# Antibody substitutions against an Anopheles C3H1-type domain-containing protein

The target was a C3H1-type domain-containing protein from Anopheles, possibly a single domain of it. The site combined a partly hydrophobic helical surface with a neighbouring hydrophobic loop, bordered by lysines and arginines.

Target sequence: MGRKYYCDYCDKRIQNNYDIIKQHNVGLPHIRAKAEYFHQFKTIDDILAEIKYKPPCRSLKDGSECMFGVLCRYRHYTTEQIWEMEKI

Starting antibody Fv: VH: EVQLVESGGGLVQPGGSLRLSCAASGLIIRYDWMRWVRQAPGKGLEWVSLIISNGEIYYADSVKGRFIISRHNSKNILYLQMNSLRAEDTAVYFCARDNEDAAMDVWGQGTAVTVSA VL: DIQLTQSPSFLSASVGDRVTITCRASQGIGNSLAWYQQKPGRAPKLLIYAASKLQSGVPSRFSGSGSGTVFTLTISSLQPEDFATYYCQQSATAYVTFGQGTKLEIK

In silico complex, binder last:
């Protein structure tokens, strides 16, 4: 049994083959998962600066999942959440 | 109203360089996934490059190492620096913006690049 | 890379006809497929995204269906302005690819 490639961002084992790994790493789920991973290390000030001019994502209203996550051109924080972050 | 306007196309010799610009209005390119897509005369669409909102960059294999996508956030302009141009790079070049499902919902009108001796 | 193959490559039809174009992906892409219309000398125009969602401003005679590897674009009653080339595009990866196109001509 050969070793599988493990993607830390997706928490996933995949076949250890160059083309399969490349296909995984350019997949939108992987790109989103990687961005979500690094998002947790951002300061509140960094987050507020990034979302300053973004309108709210429709996912906030209907509970759907956004394909882009933190990479979305729309923000995923409610007005209430932003207000709480600004108080800190 | 959202608009993308490409410029900088022209006639260039093989091995030459050219820089394309895409001026955006009605959107802020820093927050968007922005693409270059090209179309050779009489041919289909071919993706060239992508820059995403966090600054990560992706290239088609056919242009990797020769083309450089970049953006100037305060000017709201997307760029494509094309180096070591070849005859097969001859095409109309479009800039485009992805929607929430990675389909391109805004396109410029294109700028033509001809690579010929 | 994910390859997309459209069929037919050429289609001749009359105003009022129902038209169906098929796109086949070389591997499963869920519903991550878009359809574009392009007229000569113009940029592509998005018609359908996420396999079946109609882009704002696109007439309801356009519809999309399918998932996995087989997708269809249907025009329920062809209008004179619908004669164009149609492309499918996969959006499952950052390395988007397009089908080779289907040219729809007036009969």
């Amino acid at each position: 049994m050969g070793r599988k490639y493990y993607c830390d961002y997706c928490d996933k084992r995949i076949q250890n083959n160059y083309d399969i790994i490349k296909q995984h790493n350019v997949g939108l789920p992987h790109i989103r998962a990687k961005a979500e991973y690094f998002h947790q290390f951002k300061t509140i000030d960094d987050i507020l600066a990034e979302i300053k001019y973004k309108p709210p994502c429709r996912s906030l209203k209907d509970g759907s999942e956004c394909m882009f996550g933190v990479l979305c051109r729309y923000r995923h924080y409610t007005t209430e959440q932003i207000w709480e972050m600004e108080k800190i | 109203e959202v608009q993308l306007v490409e410029s900088g196309g022209g006639l260039v010799q093989p091995g030459g360089s050219l820089r394309l610009s895409c001026a955006a209005s009605g959107l802020i390119i820093r927050y968007d996934w922005m693409r270059w897509v090209r179309q050779a005369p009489g041919k289909g669409l071919e993706w060239v490059s992508l820059i995403i909102s966090n600054g990560e960059i992706y290239y088609a294999d056919s242009v990797k190492g020769r083309f450089i996508i970049s953006r100037h956030n305060s000017k709201n302009i997307l760029y494509l620096q094309m180096n070591s141009l070849r005859a097969e790079d001859t095409a109309v070049y479009f800039c485009a913006r992805d929607n929430e499902d990675a389909a391109m919902d805004v396109w410029g009108q294109g700028t033509a690049v001809t690579v010929s001796a | 890379d994910i390859q997309l193959t459209q069929s037919p490559s050429f289609l001749s039809a009359s105003v009022g006809d129902r038209v169906t174009i098929t796109c086949r992906a070389s591997q499963g892409i869920g519903n991550s497929l878009a359809w574009y219309q392009q007229k000569p000398g113009r940029a592509p125009k998005l018609l359908i995204y996420a396999a079946s969602k109609l882009q704002s401003g696109v007439p309801s005679r356009f519809s999309g269906s399918g998932s996995g590897t087989v997708f269809t674009l249907t025009i329920s009653s062809l209008q004179p302005e619908d004669f164009a080339t149609y492309y499918c595009q996969q959006s499952a990866t950052a390395y988007v690819t397009f089908g080779q196109g289907t040219k729809l001509e007036i009969k």

Numbering runs sequentially along each chain, not by an antibody scheme. Binder residues are marked heavy or light, and unmarked residues belong to the target. Every structure and outcome here was predicted, and none was measured.

In the starting model, the heavy CDRs covered F68, L71 and R73 in the loop, while light CDR3 lay along V26, G27 and L28.

## Heavy Y31F and W33F

Phenylalanine at both heavy 31 and 33 scored about level with the start, which was retained. In CDR1, heavy F31 kept the tyrosine's contacts with Y53, K54 and R73. Heavy F33 still met F68 and L71 but lost the larger tryptophan's reach to L28 and I31, suggesting that this reach was dispensable.

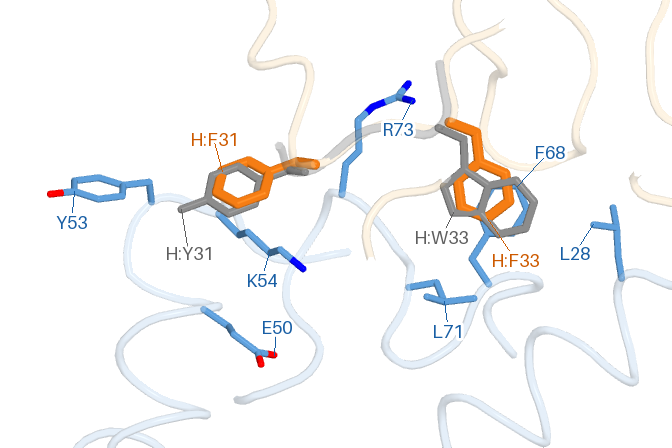
Heavy Y31F and W33F, with old side chains gray, new ones orange, and target residues including Y53, K54, F68 and L71 blue. The close-ups each come from a single predicted structure, whose polar contacts are dashed; the text follows the consensus of the predictions, so the two can differ.

## Heavy S53N and R97W, light Y95D

This triple substitution scored below the start. Originally, heavy S53 hydrogen-bonded to the L71 backbone, heavy R97 lay against the like-charged R73, and light Y95 contacted K22 and V26. The variant could not be placed reliably, so its contacts offered no explanation.

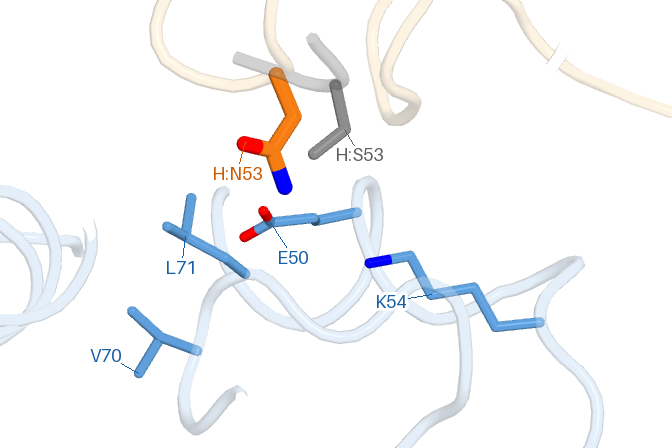
Heavy S53N beside E50, K54, V70 and L71.

## Heavy I28T and W33F

Pairing heavy I28T with W33F left the score essentially unchanged, and the start stayed in place. Heavy I28 had only grazed Y53, and threonine made no consistent contact. Heavy F33 again kept F68 and L71 while releasing L28 and I31.

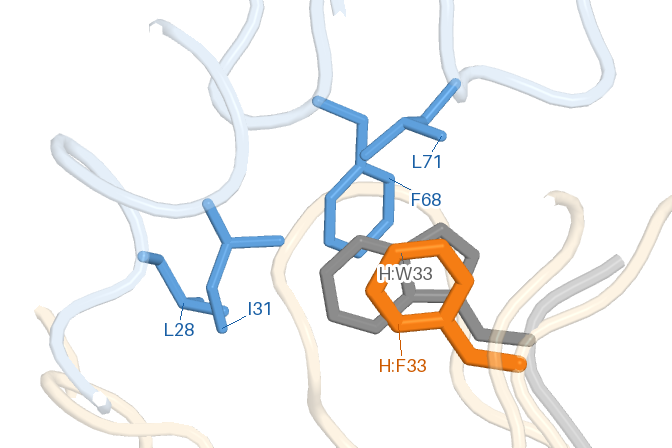
Heavy W33F among L28, I31, F68 and L71.

## Light T93L and Y95I

Light T93L with Y95I roughly tied with the start and was not kept. Light L93 exchanged threonine's G27 contact for Q23, light I95 gave up K22, and both stayed on V26. Heavy Y58 also reached V26, while heavy K64 approached the like-charged K22.

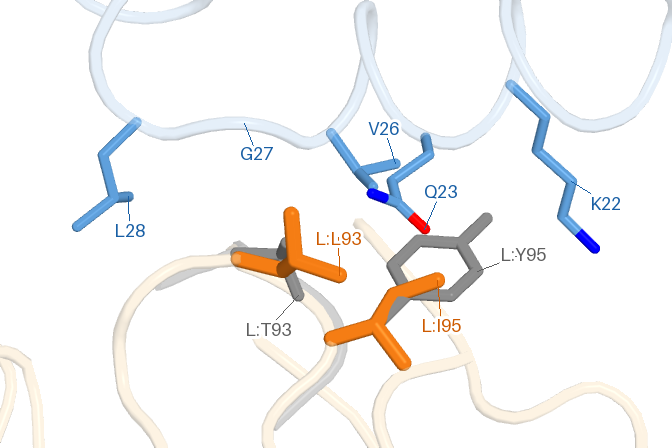
Light T93L and Y95I near K22, Q23, V26 and G27.

## Heavy S53R and light A94L

By the score, heavy S53R with light A94L was inferior to the start. Both small residues had hydrogen-bonded to target backbone, heavy S53 at L71 and light A94 at V26. No dependable arrangement emerged for the variant. Larger side chains may have crowded these close approaches, though neither substitution was tested alone.

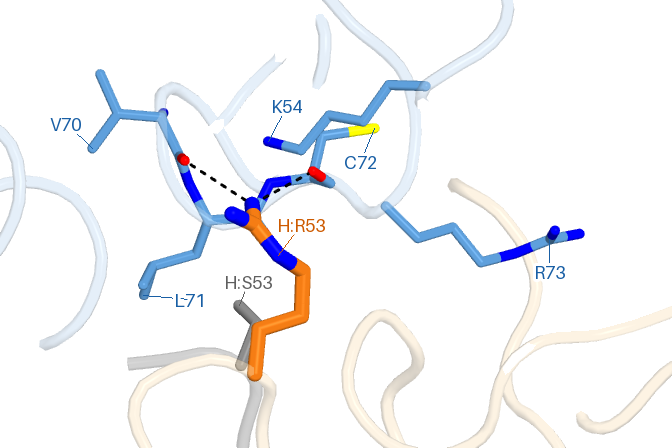
Heavy S53R with K54, L71, C72 and R73.

## Light A92V and Y95T

Light A92V with Y95T scored above the start and became the best design so far. Light V92 preserved the main-chain hydrogen bond to L28, and light T95 kept V26 while leaving K22. Heavy Y31 lost Y53, and heavy K64 moved near K22. These contacts did not explain the gain, although the two β-branched residues may have favored a suitable CDR3 shape.

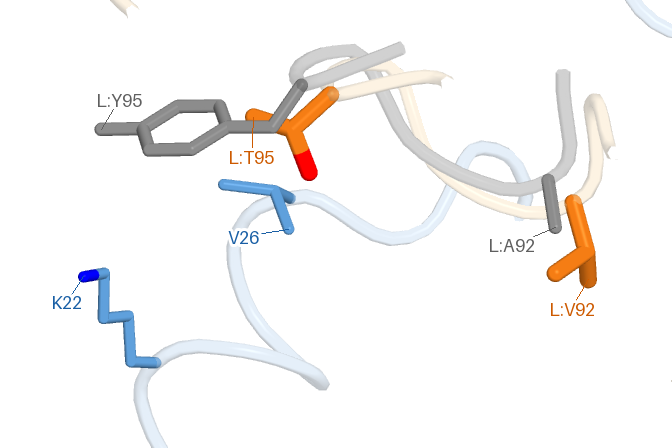
Light A92V and Y95T with K22 and V26.

## Heavy D32Q and Y58M

The heavy D32Q and Y58M variant scored below the best design so far. Neutral heavy Q32 still touched R73 but lost the salt bridge. In CDR2, heavy M58 kept I31 but not the tyrosine's contact with V26. Either loss could have mattered.

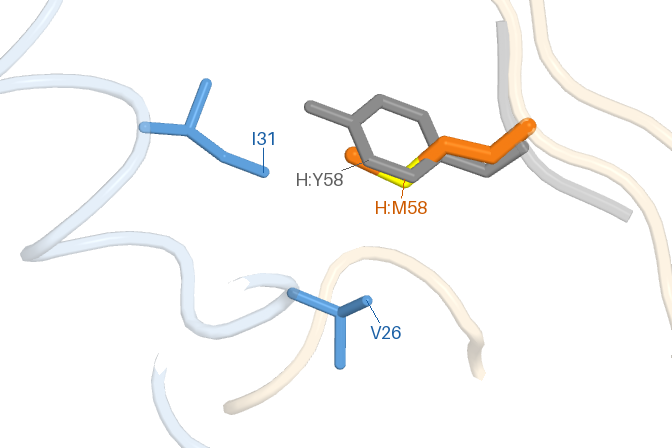
Heavy Y58M beside V26 and I31.

## Heavy D98L and light A94T

Heavy D98L with light A94T proved inferior by the score. Both positions kept their backbone hydrogen bonds, to R73 and V26 respectively. Heavy L98 added contact with F68, and light T94 added I31 and a further bond to the V26 backbone. However, heavy Y31 lost K54 and R73, and heavy W33 lost I31, so the local gains may have displaced other packing.

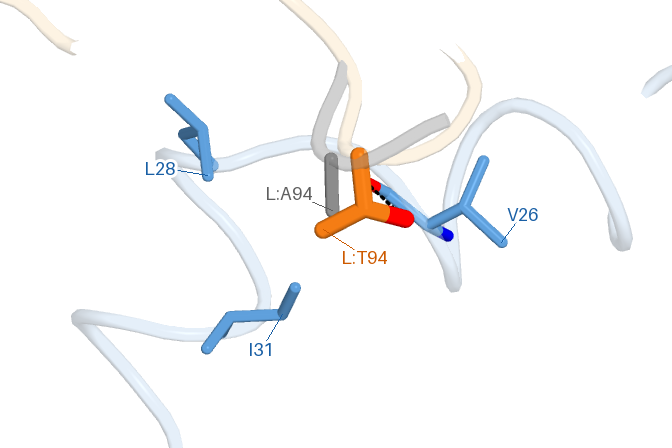
Light A94T near V26, L28 and I31.

## Heavy D98G, light V92Y and T93L

These three substitutions scored on a par with the best design so far and were not adopted. Heavy G98 and light Y92 lost the backbone bonds to R73 and L28, respectively, and heavy E100 lost its salt bridge to R58. Possibly in compensation, light L93 reached Q23 and heavy Y31 hydrogen-bonded to the E50 and Y53 backbones.

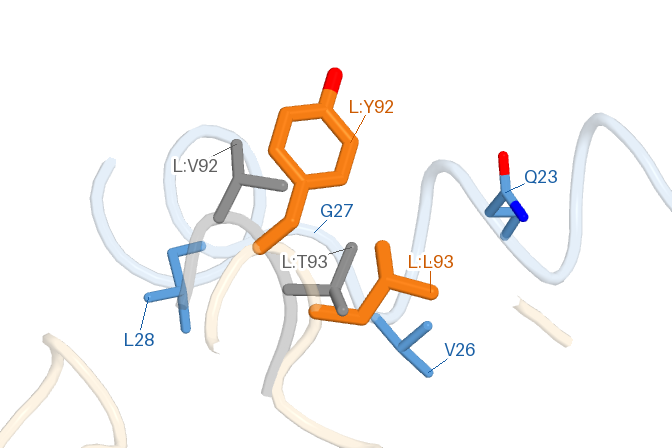
Light T93L and V92Y along Q23, V26, G27 and L28.

## Heavy Y31L, light V92Y and T95S

This combination scored below the best design so far. Heavy L31 held K54 but lost R73, whose guanidinium group can pair well with an aromatic ring. Light S95, lacking threonine's methyl group, only brushed V26, while light Y92 kept the L28 backbone bond. The salt bridge from heavy D105 to R73 also disappeared. Thinner coverage of R73 and V26 was a plausible cause.

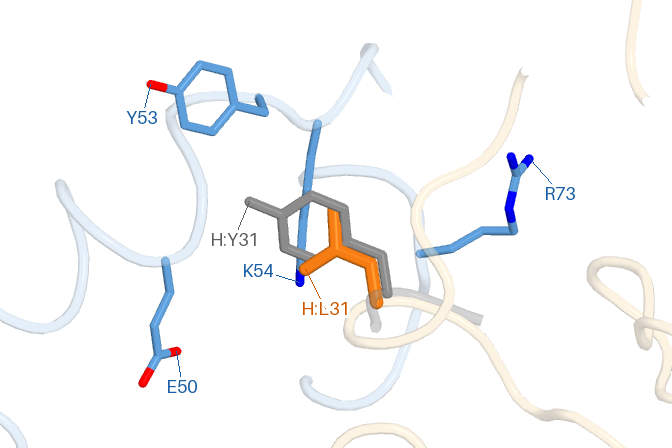
Heavy Y31L with E50, Y53, K54 and R73.

## Heavy Y58I and D101R

With heavy Y58I and D101R, the design was inferior by the score. Heavy I58 lost V26 and scarcely reached I31. The charge reversal at heavy 101 in CDR3 replaced a salt bridge to R58 with packing against M67. Lost hydrophobic contact, an added positive charge near R58, or both may have been responsible.

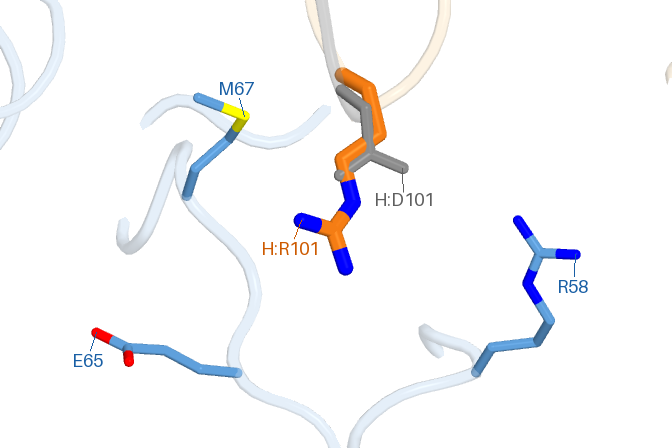
Heavy D101R near R58, E65 and M67.

## Heavy D32W, W33L and A102M

This triple substitution scored far below the best design so far. It removed the heavy D32 salt bridge to R73, took away the heavy W33 ring spanning helix and loop, and enlarged heavy A102 against F68. The model gave no trustworthy placement, and the three effects could not be separated.

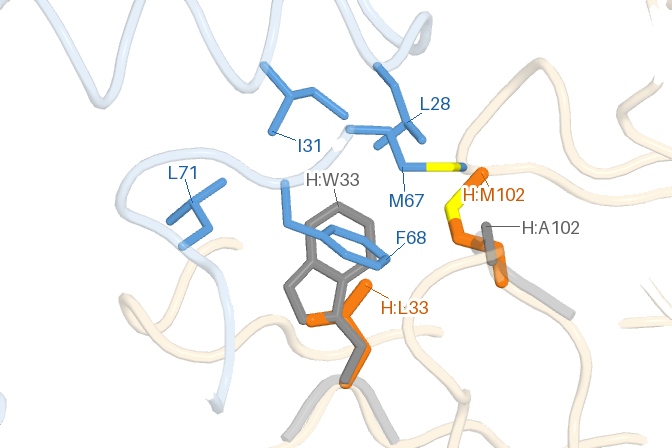
Heavy W33L and A102M among L28, I31, M67, F68 and L71.

## Heavy W33F and light T95D

Heavy W33F with light T95D made little difference to the score, and the best design so far stood. Heavy F33 again contacted just F68 and L71, and light D95 only skimmed V26. Heavy E100 replaced heavy D105 as a salt-bridge partner of R73. Tolerance of aspartate here hinted that the earlier decline involving light Y95D owed more to the accompanying heavy substitutions.

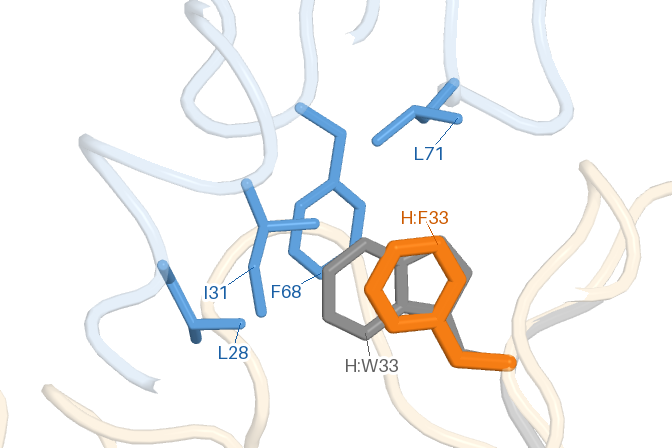
Heavy W33F with L28, I31, F68 and L71.

## Heavy W33F, light S91G and T93L

This variant was superior by the score, and all three substitutions were carried forward. Heavy F33 kept only the loop contacts, light L93 added Q23 to V26, and light G91 grazed L28 and M67 as serine had. Heavy Y31 regained Y53, and heavy E100 switched its salt bridge from R58 to R73. Heavy W33F and light T93L had each appeared in level-scoring variants, so glycine's flexibility or the combination may have helped, but neither was isolated.

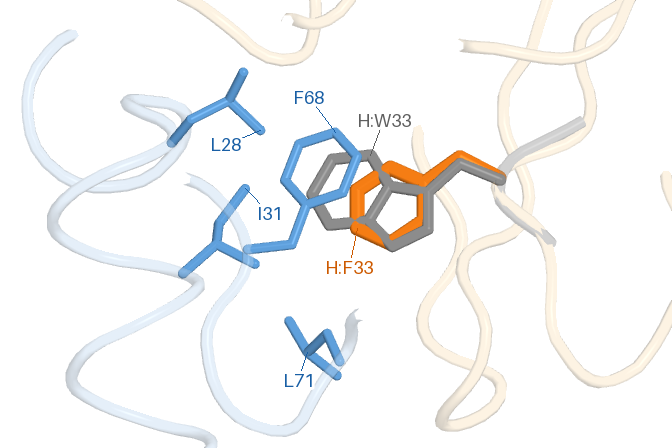
Heavy W33F alongside L28, I31, F68 and L71.

## Heavy N99Q and D101Y

Heavy N99Q with D101Y scored above the best design so far and replaced it. Heavy D101 had by then only brushed M67, whereas tyrosine packed against it. Heavy Q99 stayed peripheral, grazing F68 but no longer R73. Heavy E100 left R73 and Y74 to lie against M67 and F68 and hydrogen-bond to the M67 backbone. Heavy D105 also lost its R73 salt bridge. Better coverage of the hydrophobic loop may have outweighed the lost charge pairs.

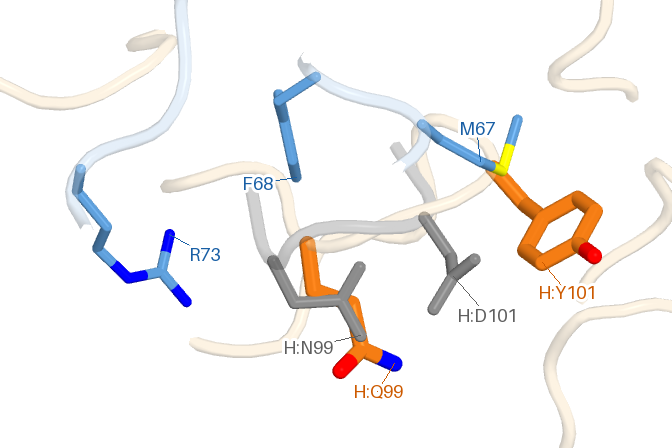
Heavy N99Q and D101Y with M67, F68 and R73.

## The resulting design

The best design overall carried heavy W33F, N99Q and D101Y with light S91G, A92V, T93L and Y95T. It scored far above the start, and its interface was predicted with moderate confidence.

Final sequence: VH: EVQLVESGGGLVQPGGSLRLSCAASGLIIRYDFMRWVRQAPGKGLEWVSLIISNGEIYYADSVKGRFIISRHNSKNILYLQMNSLRAEDTAVYFCARDQEYAAMDVWGQGTAVTVSA VL: DIQLTQSPSFLSASVGDRVTITCRASQGIGNSLAWYQQKPGRAPKLLIYAASKLQSGVPSRFSGSGSGTVFTLTISSLQPEDFATYYCQQGVLATVTFGQGTKLEIK

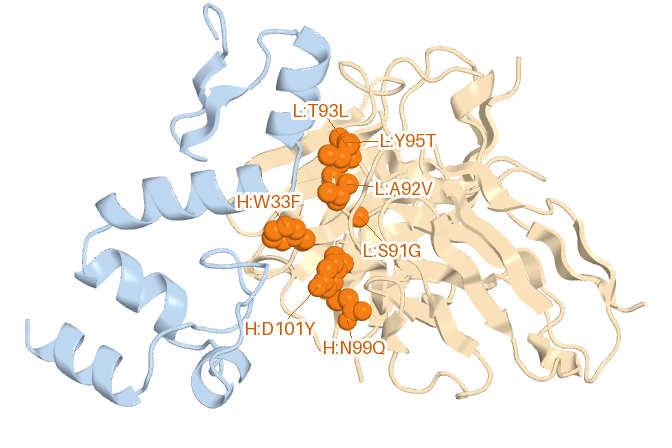
The final complex, with the target pale blue, the binder pale orange and side chains that differ from the start as orange spheres.

## What the predictions favored

On the target loop, the predictions favored aromatic cover: phenylalanine or tryptophan at heavy 33 over F68 and L71, and heavy Y101, introduced with heavy Q99, on M67. Heavy I52, S53 and N54 surrounded L71. R73 was met by an aromatic ring at heavy 31, an acid at heavy 32 and the backbone of heavy 98.

On the helical side, they favored backbone bonds from light V92 and A94 to L28 and V26, with light L93, light T95 and heavy Y58 packed around V26. Light 95 tolerated varied side chains. Heavy E56 and D61 paired with K34 and K22 but were never varied.

The cautions all came from combined substitutions. The predictions disfavored variants that enlarged heavy 53, heavy 102 or light 94, removed the acid at heavy 32, lost the ring at heavy 31, 33 or 58, or put arginine at heavy 101.